Substitutions in a nanobody designed against a Dabb family protein

The starting design was a nanobody (VHH) set against a Dabb family protein from Actinomycetes, with all three CDR loops and part of its framework in contact. The target sequence may represent only one domain of that protein. All structures and binding outcomes described here were computed rather than measured.

Target: MSIRHIVLFKFRSGVTWADPRVAEAARMSKSHGQHIDEIQEWWAGPDVYRRDNSYDFAVMGLFADHDALSRYQAHPHHQKGTVLWRELATWIVLDLDEERARQETS

Starting design: QVQLQESGGGLVQAGGSLRLSCAGSGRISSNSLVAWFRQAPGKEREFVSSIDLLRGKTVYRDSVKGRFTIARDNAANAVYLQMNSLKPEDTAVYYCAAFDFDTLELYWGQGTQVTVSS

Folding the sequences together gives this model.
Amino acid sequence: MSIRHIVLFKFRSGVTWADPRVAEAARMSKSHGQHIDEIQEWWAGPDVYRRDNSYDFAVMGLFADHDALSRYQAHPHHQKGTVLWRELATWIVLDLDEERARQETS
Amino acid sequence: QVQLQESGGGLVQAGGSLRLSCAGSGRISSNSLVAWFRQAPGKEREFVSSIDLLRGKTVYRDSVKGRFTIARDNAANAVYLQMNSLKPEDTAVYYCAAFDFDTLELYWGQGTQVTVSS
């Protein structure tokens, strides 16, 4: 069962895209796709519409199974990203069954 | 390619006012966030205020709410920070920054000194 991993980040009070720590954290998160073999597909980027209920940044990944996702979460490169984000944002996570979610929309 | 330049800093007595301006060498995209930061000697750079040029939302550090106003200059390619009721603790170098959501580029100005004497 392939896992679609989705994370939405909300900046803490006083944190903006003009903060250089945010740029560093976003670059680190974006680079996970090139440093973590378990990642099959990788997407990271800011919200560009900025509604009142928008989050600020998101990552999305595809993993072959739960074990691959677990190895990703424990990977040192991922942990570097988590350390950077912890002071800058809170986040929420959603992990979908890729095959079932795709069938429901087609 | 935007280059930012701050202006309007100087020496002022407590209770006085200054207006800082952040001007771009080229057009600042309407899909940008413009922010002011400040750094006092021996302290870390801290957020002061921001304006989202697309959505119009403004944010202020709690200690400057009601005293400082950030706005876009309608006639110029600039954003200003109106600083009223200035206090000695507002003394710092003020920097503007702009983040362009279309290019994902962050730009900094060189800073302008604000000194508030008692």

Residues are numbered sequentially along each chain, not by an antibody scheme. On one side of the site, the binder's Leu33, Phe37, Phe99, Phe101, Leu106 and Trp108 covered the target loop Thr16–Ala18 and the helical Pro20. On the other, the binder's Asn31, Asp52, Arg55 and Phe101 gathered around target Arg50, in a second loop. Binder Leu104 rested on Pro46 in a target strand. This design was the initial lead.

The first mutant, R55G, removed a CDR2 arginine that hydrogen-bonded to the backbone of target Arg50. The substitution seemed to leave predicted affinity about where it was, and the lead was retained. Gly55 made no steady contact, suggesting that the arginine had contributed little, as can happen with a flexible, exposed side chain.

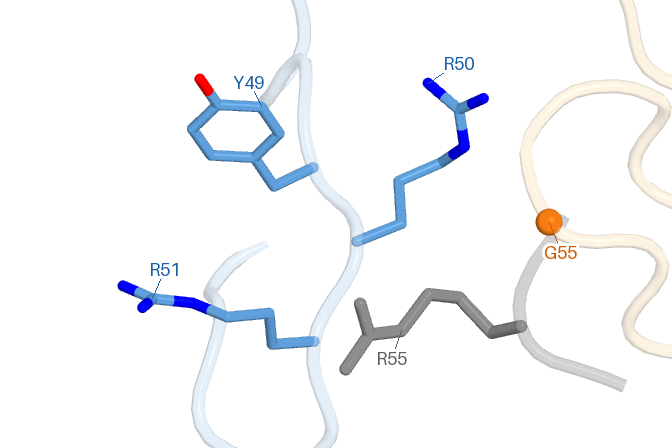
R55G beside target Tyr49, Arg50 and Arg51, with the old side chain in gray, the new one in orange and target residues in blue. Each close-up shows one of several predicted models, with close polar atoms joined by dashes; the text goes by what most predictions agree on, which may be fewer bonds.

D52S/F99H/L104V altered the binder's salt bridge to target Arg50 and its CDR3 packing on target Trp17 and Pro46, respectively. This mutant behaved as a compromised binder in the predictions. It could not be placed reliably on the target. Lost charge pairing, a more polar ring and a shorter aliphatic side chain could each have contributed.

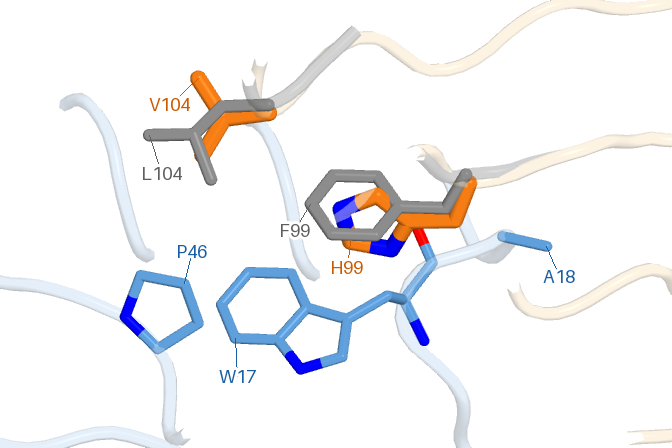
F99H and L104V near target Trp17, Ala18 and Pro46, with the mutant laid onto the earlier design's pose.

L33Y/F101L/L106K changed the CDR1 leucine on target Thr16, the CDR3 phenylalanine on target Trp17 and Arg50, and the CDR3 leucine on target Ala18. The combination counted as a loss for predicted binding. No dependable pose emerged, and the effect could not be assigned to any one substitution.

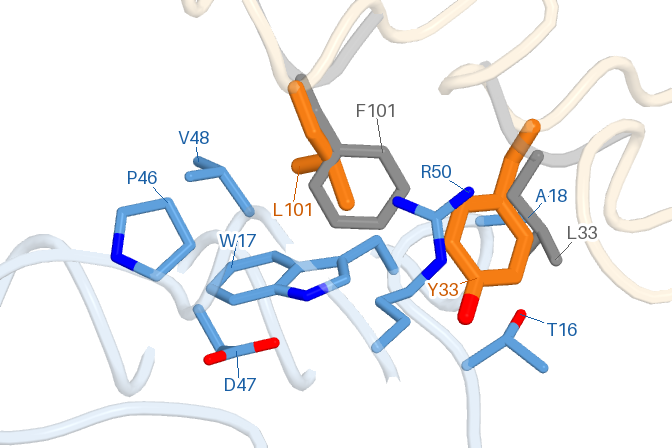
F101L and L33Y with target Thr16–Ala18, Pro46–Val48 and Arg50.

F101E replaced the ring lying against target Trp17 and Arg50 with a carboxylate. The mutant was predicted to bind more weakly than the current lead. Its placement was uncertain. Although glutamate could in principle pair with arginine, it probably could not replace the broad surface that an aromatic ring offers to indole and guanidinium groups.

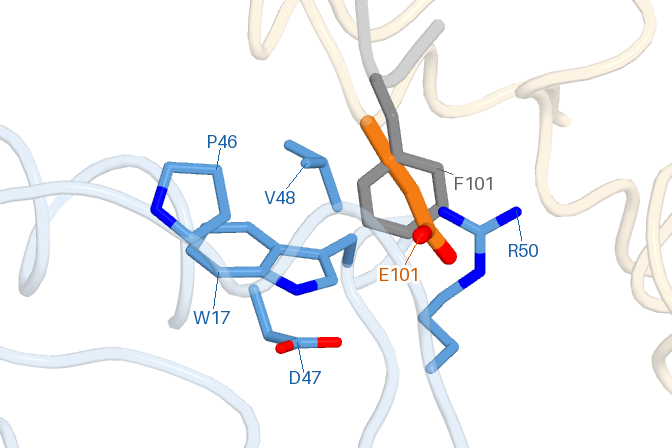
F101E near target Trp17, Pro46–Val48 and Arg50, with the mutant laid onto the earlier design's pose.

In L54K/R55Y/E105D, the original CDR2 leucine had only grazed target Val48, Tyr49 and Arg50, the arginine had bonded to the Arg50 backbone, and the CDR3 glutamate had made no steady contact. With these substitutions the nanobody was expected to bind far better, and it became the current lead. Tyr55 packed on target Val48, Tyr49 and Arg50 and hydrogen-bonded to the Val48 backbone, whereas Lys54 only brushed Arg50 and Asp105 remained unengaged. The contacts suggested tyrosine as the main contributor, although it was not tested alone.

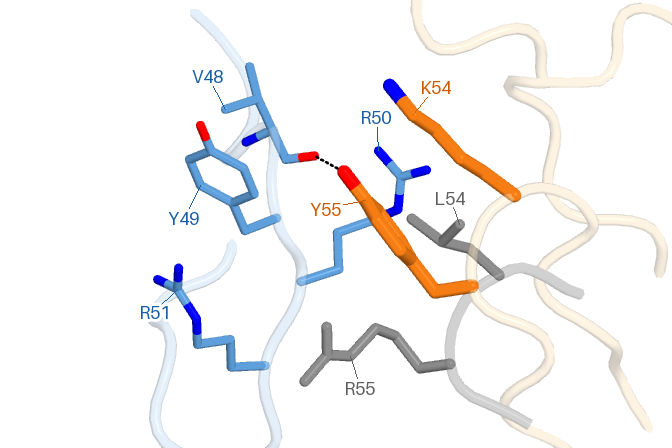
R55Y and L54K beside target Val48, Tyr49, Arg50 and Arg51.

A35D put a charge in place of a CDR1 alanine that lightly touched target Ala18. The modelled interface was far less stable. Asp35 made the same marginal contact, and binder Phe99 reached target Ala23, but the binder lost the Asn31 hydrogen bond to Arg50 and the Trp108 packing on Pro20. A carboxylate was probably costly to accommodate in such nonpolar surroundings.

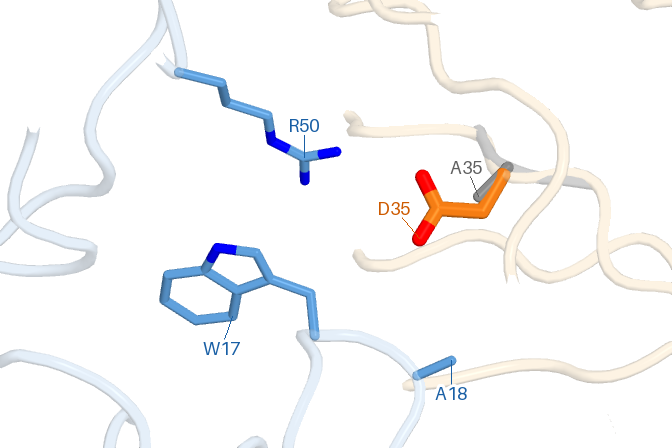
A35D with target Trp17, Ala18 and Arg50, the old binder laid onto the new pose.

A35I/Y55F/L106I enlarged the same alanine, removed the hydroxyl from the tyrosine bonded to target Val48, and reshaped the leucine now covering target Ala18 and Pro20. The set appeared to leave predicted affinity far lower. No pose was trustworthy, so crowding by the β-branched isoleucines could not be distinguished from loss of the hydrogen bond.

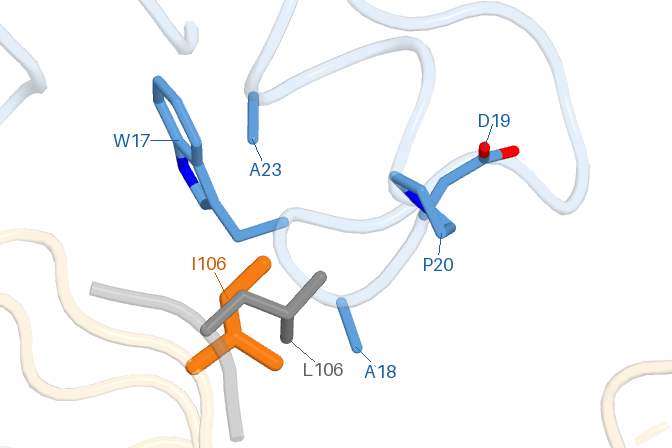
L106I beside target Trp17, Ala18, Asp19, Pro20 and Ala23.

L33P replaced the CDR1 leucine, which in the current lead packed on target Trp17. The mutant behaved as a severely compromised binder in the calculations. It found no well-defined position on the target. Proline has less reach and lacks a backbone NH, so it may have both removed packing and distorted the end of CDR1.

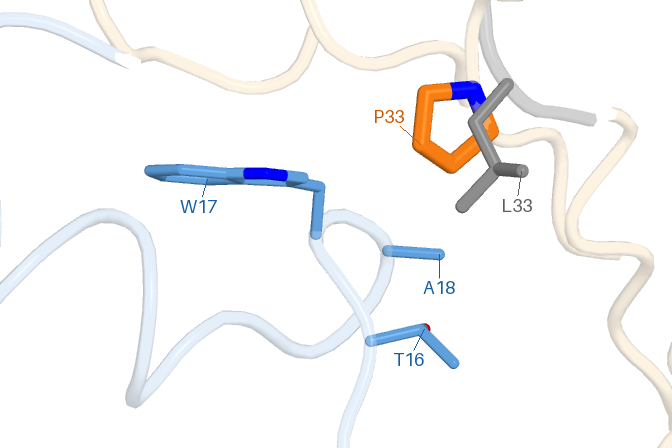
L33P next to target Thr16, Trp17 and Ala18.

F101L, now made alone, exchanged the ring contacting target Trp17, Pro46 and Arg50 for an aliphatic side chain. It amounted to a large loss in predicted binding. The complex could not be modelled with confidence. Together with F101E, this implied that the position needed the size and flat face of a ring, and that hydrophobicity alone was insufficient.

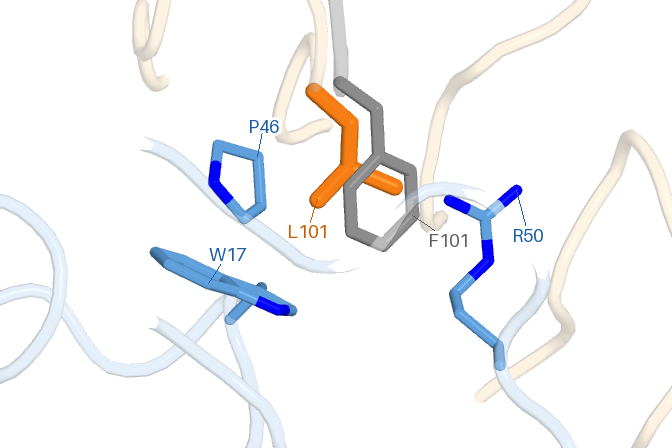
F101L among target Trp17, Pro46 and Arg50.

Y55H/F101V/L106I changed the binder's tyrosine on target Val48–Arg50, its phenylalanine on Trp17, Pro46 and Arg50, and its leucine on Ala18 and Pro20. Computed binding was far weaker than that of the current lead. The pose was again unresolved. Given the earlier results at binder position 101, valine might have been enough to cause this, but the other substitutions could not be cleared.

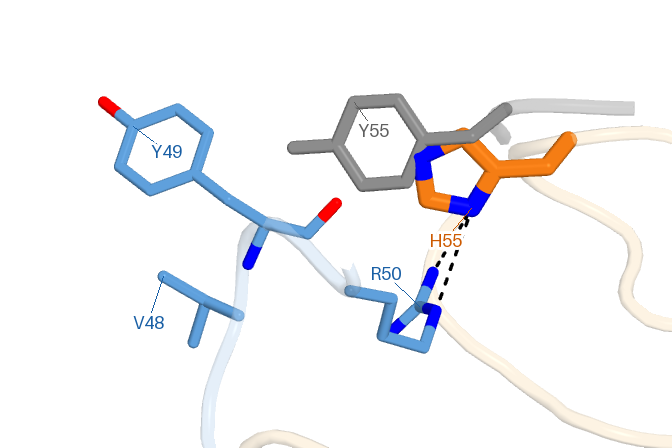
Y55H beside target Val48, Tyr49 and Arg50.

L33Y, on its own, placed an aromatic side chain where leucine had packed on target Trp17. The nanobody was expected to bind far better with it, and this mutant became the current lead. Tyr33 spanned target Thr16, Trp17 and Ala18. Elsewhere, binder Phe99 gained target Ala23, Leu104 gained Ala26, and Trp108 gave up Pro20 while forming a hydrogen bond to the Ala18 backbone. The larger ring apparently covered the loop more fully and seated CDR3 against the helix. Its benefit had probably been masked in L33Y/F101L/L106K by the accompanying substitutions.

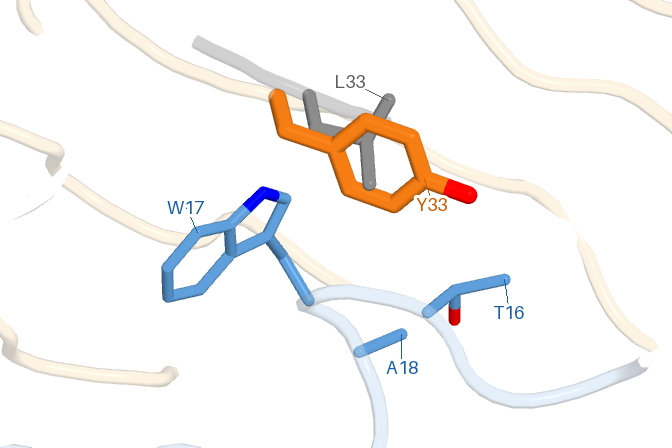
L33Y next to target Thr16, Trp17 and Ala18.

A97L enlarged an alanine at the base of CDR3 that made only slight contact with target Ala18. The resulting interface was predicted to be far less stable. Leu97 did pack on Ala18, but binder Trp108 lost both its packing and its hydrogen bond there and returned to Pro20. The added bulk seemed to displace a more valuable partner.

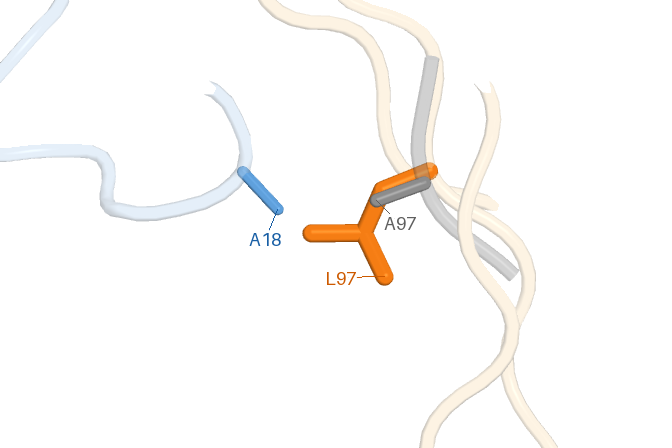
A97L beside target Ala18.

Y33E substituted an acid for the ring lying across target Thr16, Trp17 and Ala18. It appeared to leave modelled affinity far lower. Glu33 packed on Thr16 and hydrogen-bonded to it and to the Trp17 backbone, while framework Phe37 and Phe47 picked up target Asp19 and Thr16, respectively. However, the binder lost the packing of Tyr55 on Val48, Phe99 on Ala23 and Leu104 on Ala26. The pose had presumably shifted, and the polar bonds did not compensate.

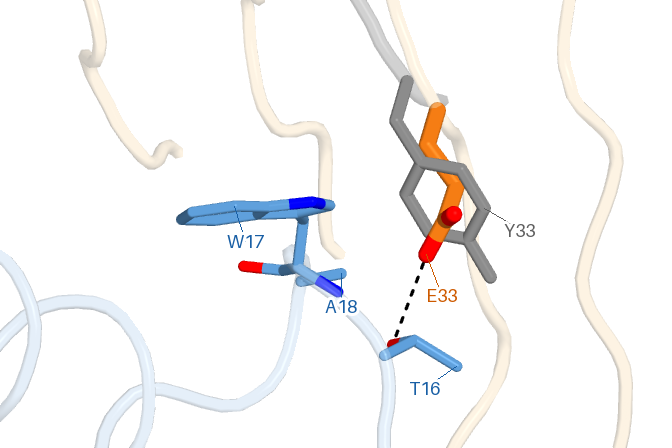
Y33E next to target Thr16, Trp17 and Ala18.

Y33F/F101N/L104A removed the hydroxyl of that tyrosine, replaced the ring on target Trp17, Pro46 and Arg50, and truncated a leucine that packed on target Ala26, Lys30 and Pro46 and shared a backbone hydrogen bond with Arg27. The mutant behaved as a heavily compromised binder in the predictions. No credible pose was obtained. Reduced CDR3 packing was a likely cause, which left the value of the Tyr33 hydroxyl unsettled.

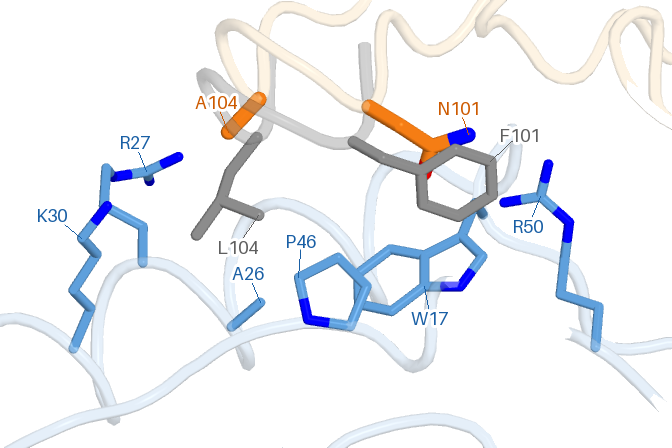
L104A and F101N with target Trp17, Ala26, Arg27, Lys30, Pro46 and Arg50.

Y33T put a small, β-branched residue in place of the tyrosine on target Thr16–Ala18. It counted as a loss for predicted binding, though a milder one than Y33E. Thr33 only skimmed Thr16 and Ala18. Framework Phe37 reached target Asp19 and Phe47 reached Gly14 and Thr16, while the same packing on Val48, Ala23 and Ala26 disappeared. This recurring pattern suggested that the bulk of Tyr33 helped set the orientation of the whole binder.

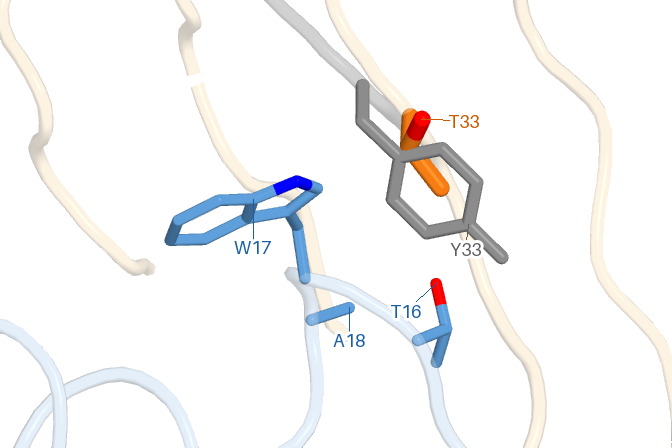
Y33T next to target Thr16, Trp17 and Ala18.

Y55F/F99L/L106T altered the binder's tyrosine on target Val48–Arg50, its phenylalanine on Trp17 and Ala23, and its leucine on Ala18, Pro20 and Ala23. The mutant was computed to bind far more weakly than the current lead. Phe55 kept the packing but not the hydrogen bond, Leu99 retained only Trp17, and Thr106 hardly reached Ala23. Binder Leu104 gained Trp17, but Trp108 lost its hold on Ala18. The interface seemed to have thinned in several places, with no single substitution isolated as the cause.

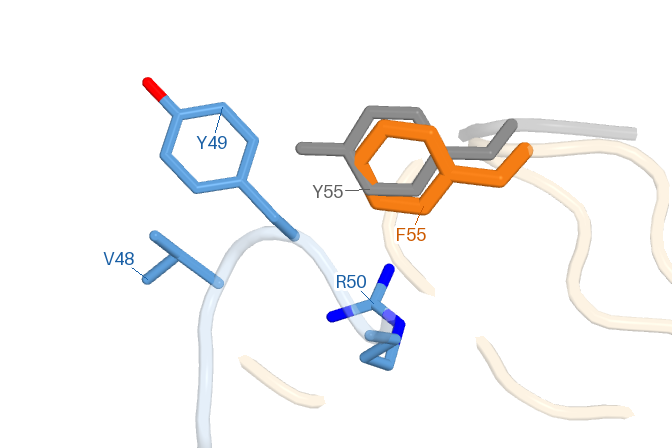
Y55F beside target Val48, Tyr49 and Arg50.

The best design overall was L33Y/L54K/R55Y/E105D. It was predicted to bind far better than the starting design, with a confidently modelled interface that also included a salt bridge from binder Lys57 to the target's Asp52.

Final design: QVQLQESGGGLVQAGGSLRLSCAGSGRISSNSYVAWFRQAPGKEREFVSSIDLKYGKTVYRDSVKGRFTIARDNAANAVYLQMNSLKPEDTAVYYCAAFDFDTLDLYWGQGTQVTVSS

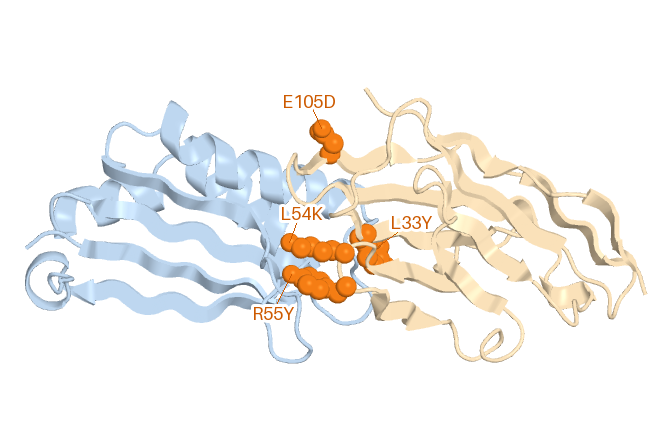
The whole final complex, with the target in pale blue, the binder in pale orange and side chains that differ from the start as orange spheres.

Overall, the predictions favored aromatic cover over both target loops. On the binder, this meant tyrosine at 33 across Thr16–Ala18, phenylalanine at 101 against Trp17, Pro46 and Arg50, and probably tyrosine at 55, packing on Val48–Arg50 while bonding to the backbone. The favored design also kept nonpolar Phe99, Leu104 and Leu106 against the target helix, Phe37 and Trp108 on Ala18, and Asn31 and Asp52 paired with Arg50, although none of these was varied alone. Binder positions 35 and 97, both close to target Ala18, fared best as alanine. The predictions disfavored charge at 33, 35 or 101, proline or threonine at 33, loss of the ring at 101, and added bulk at 97.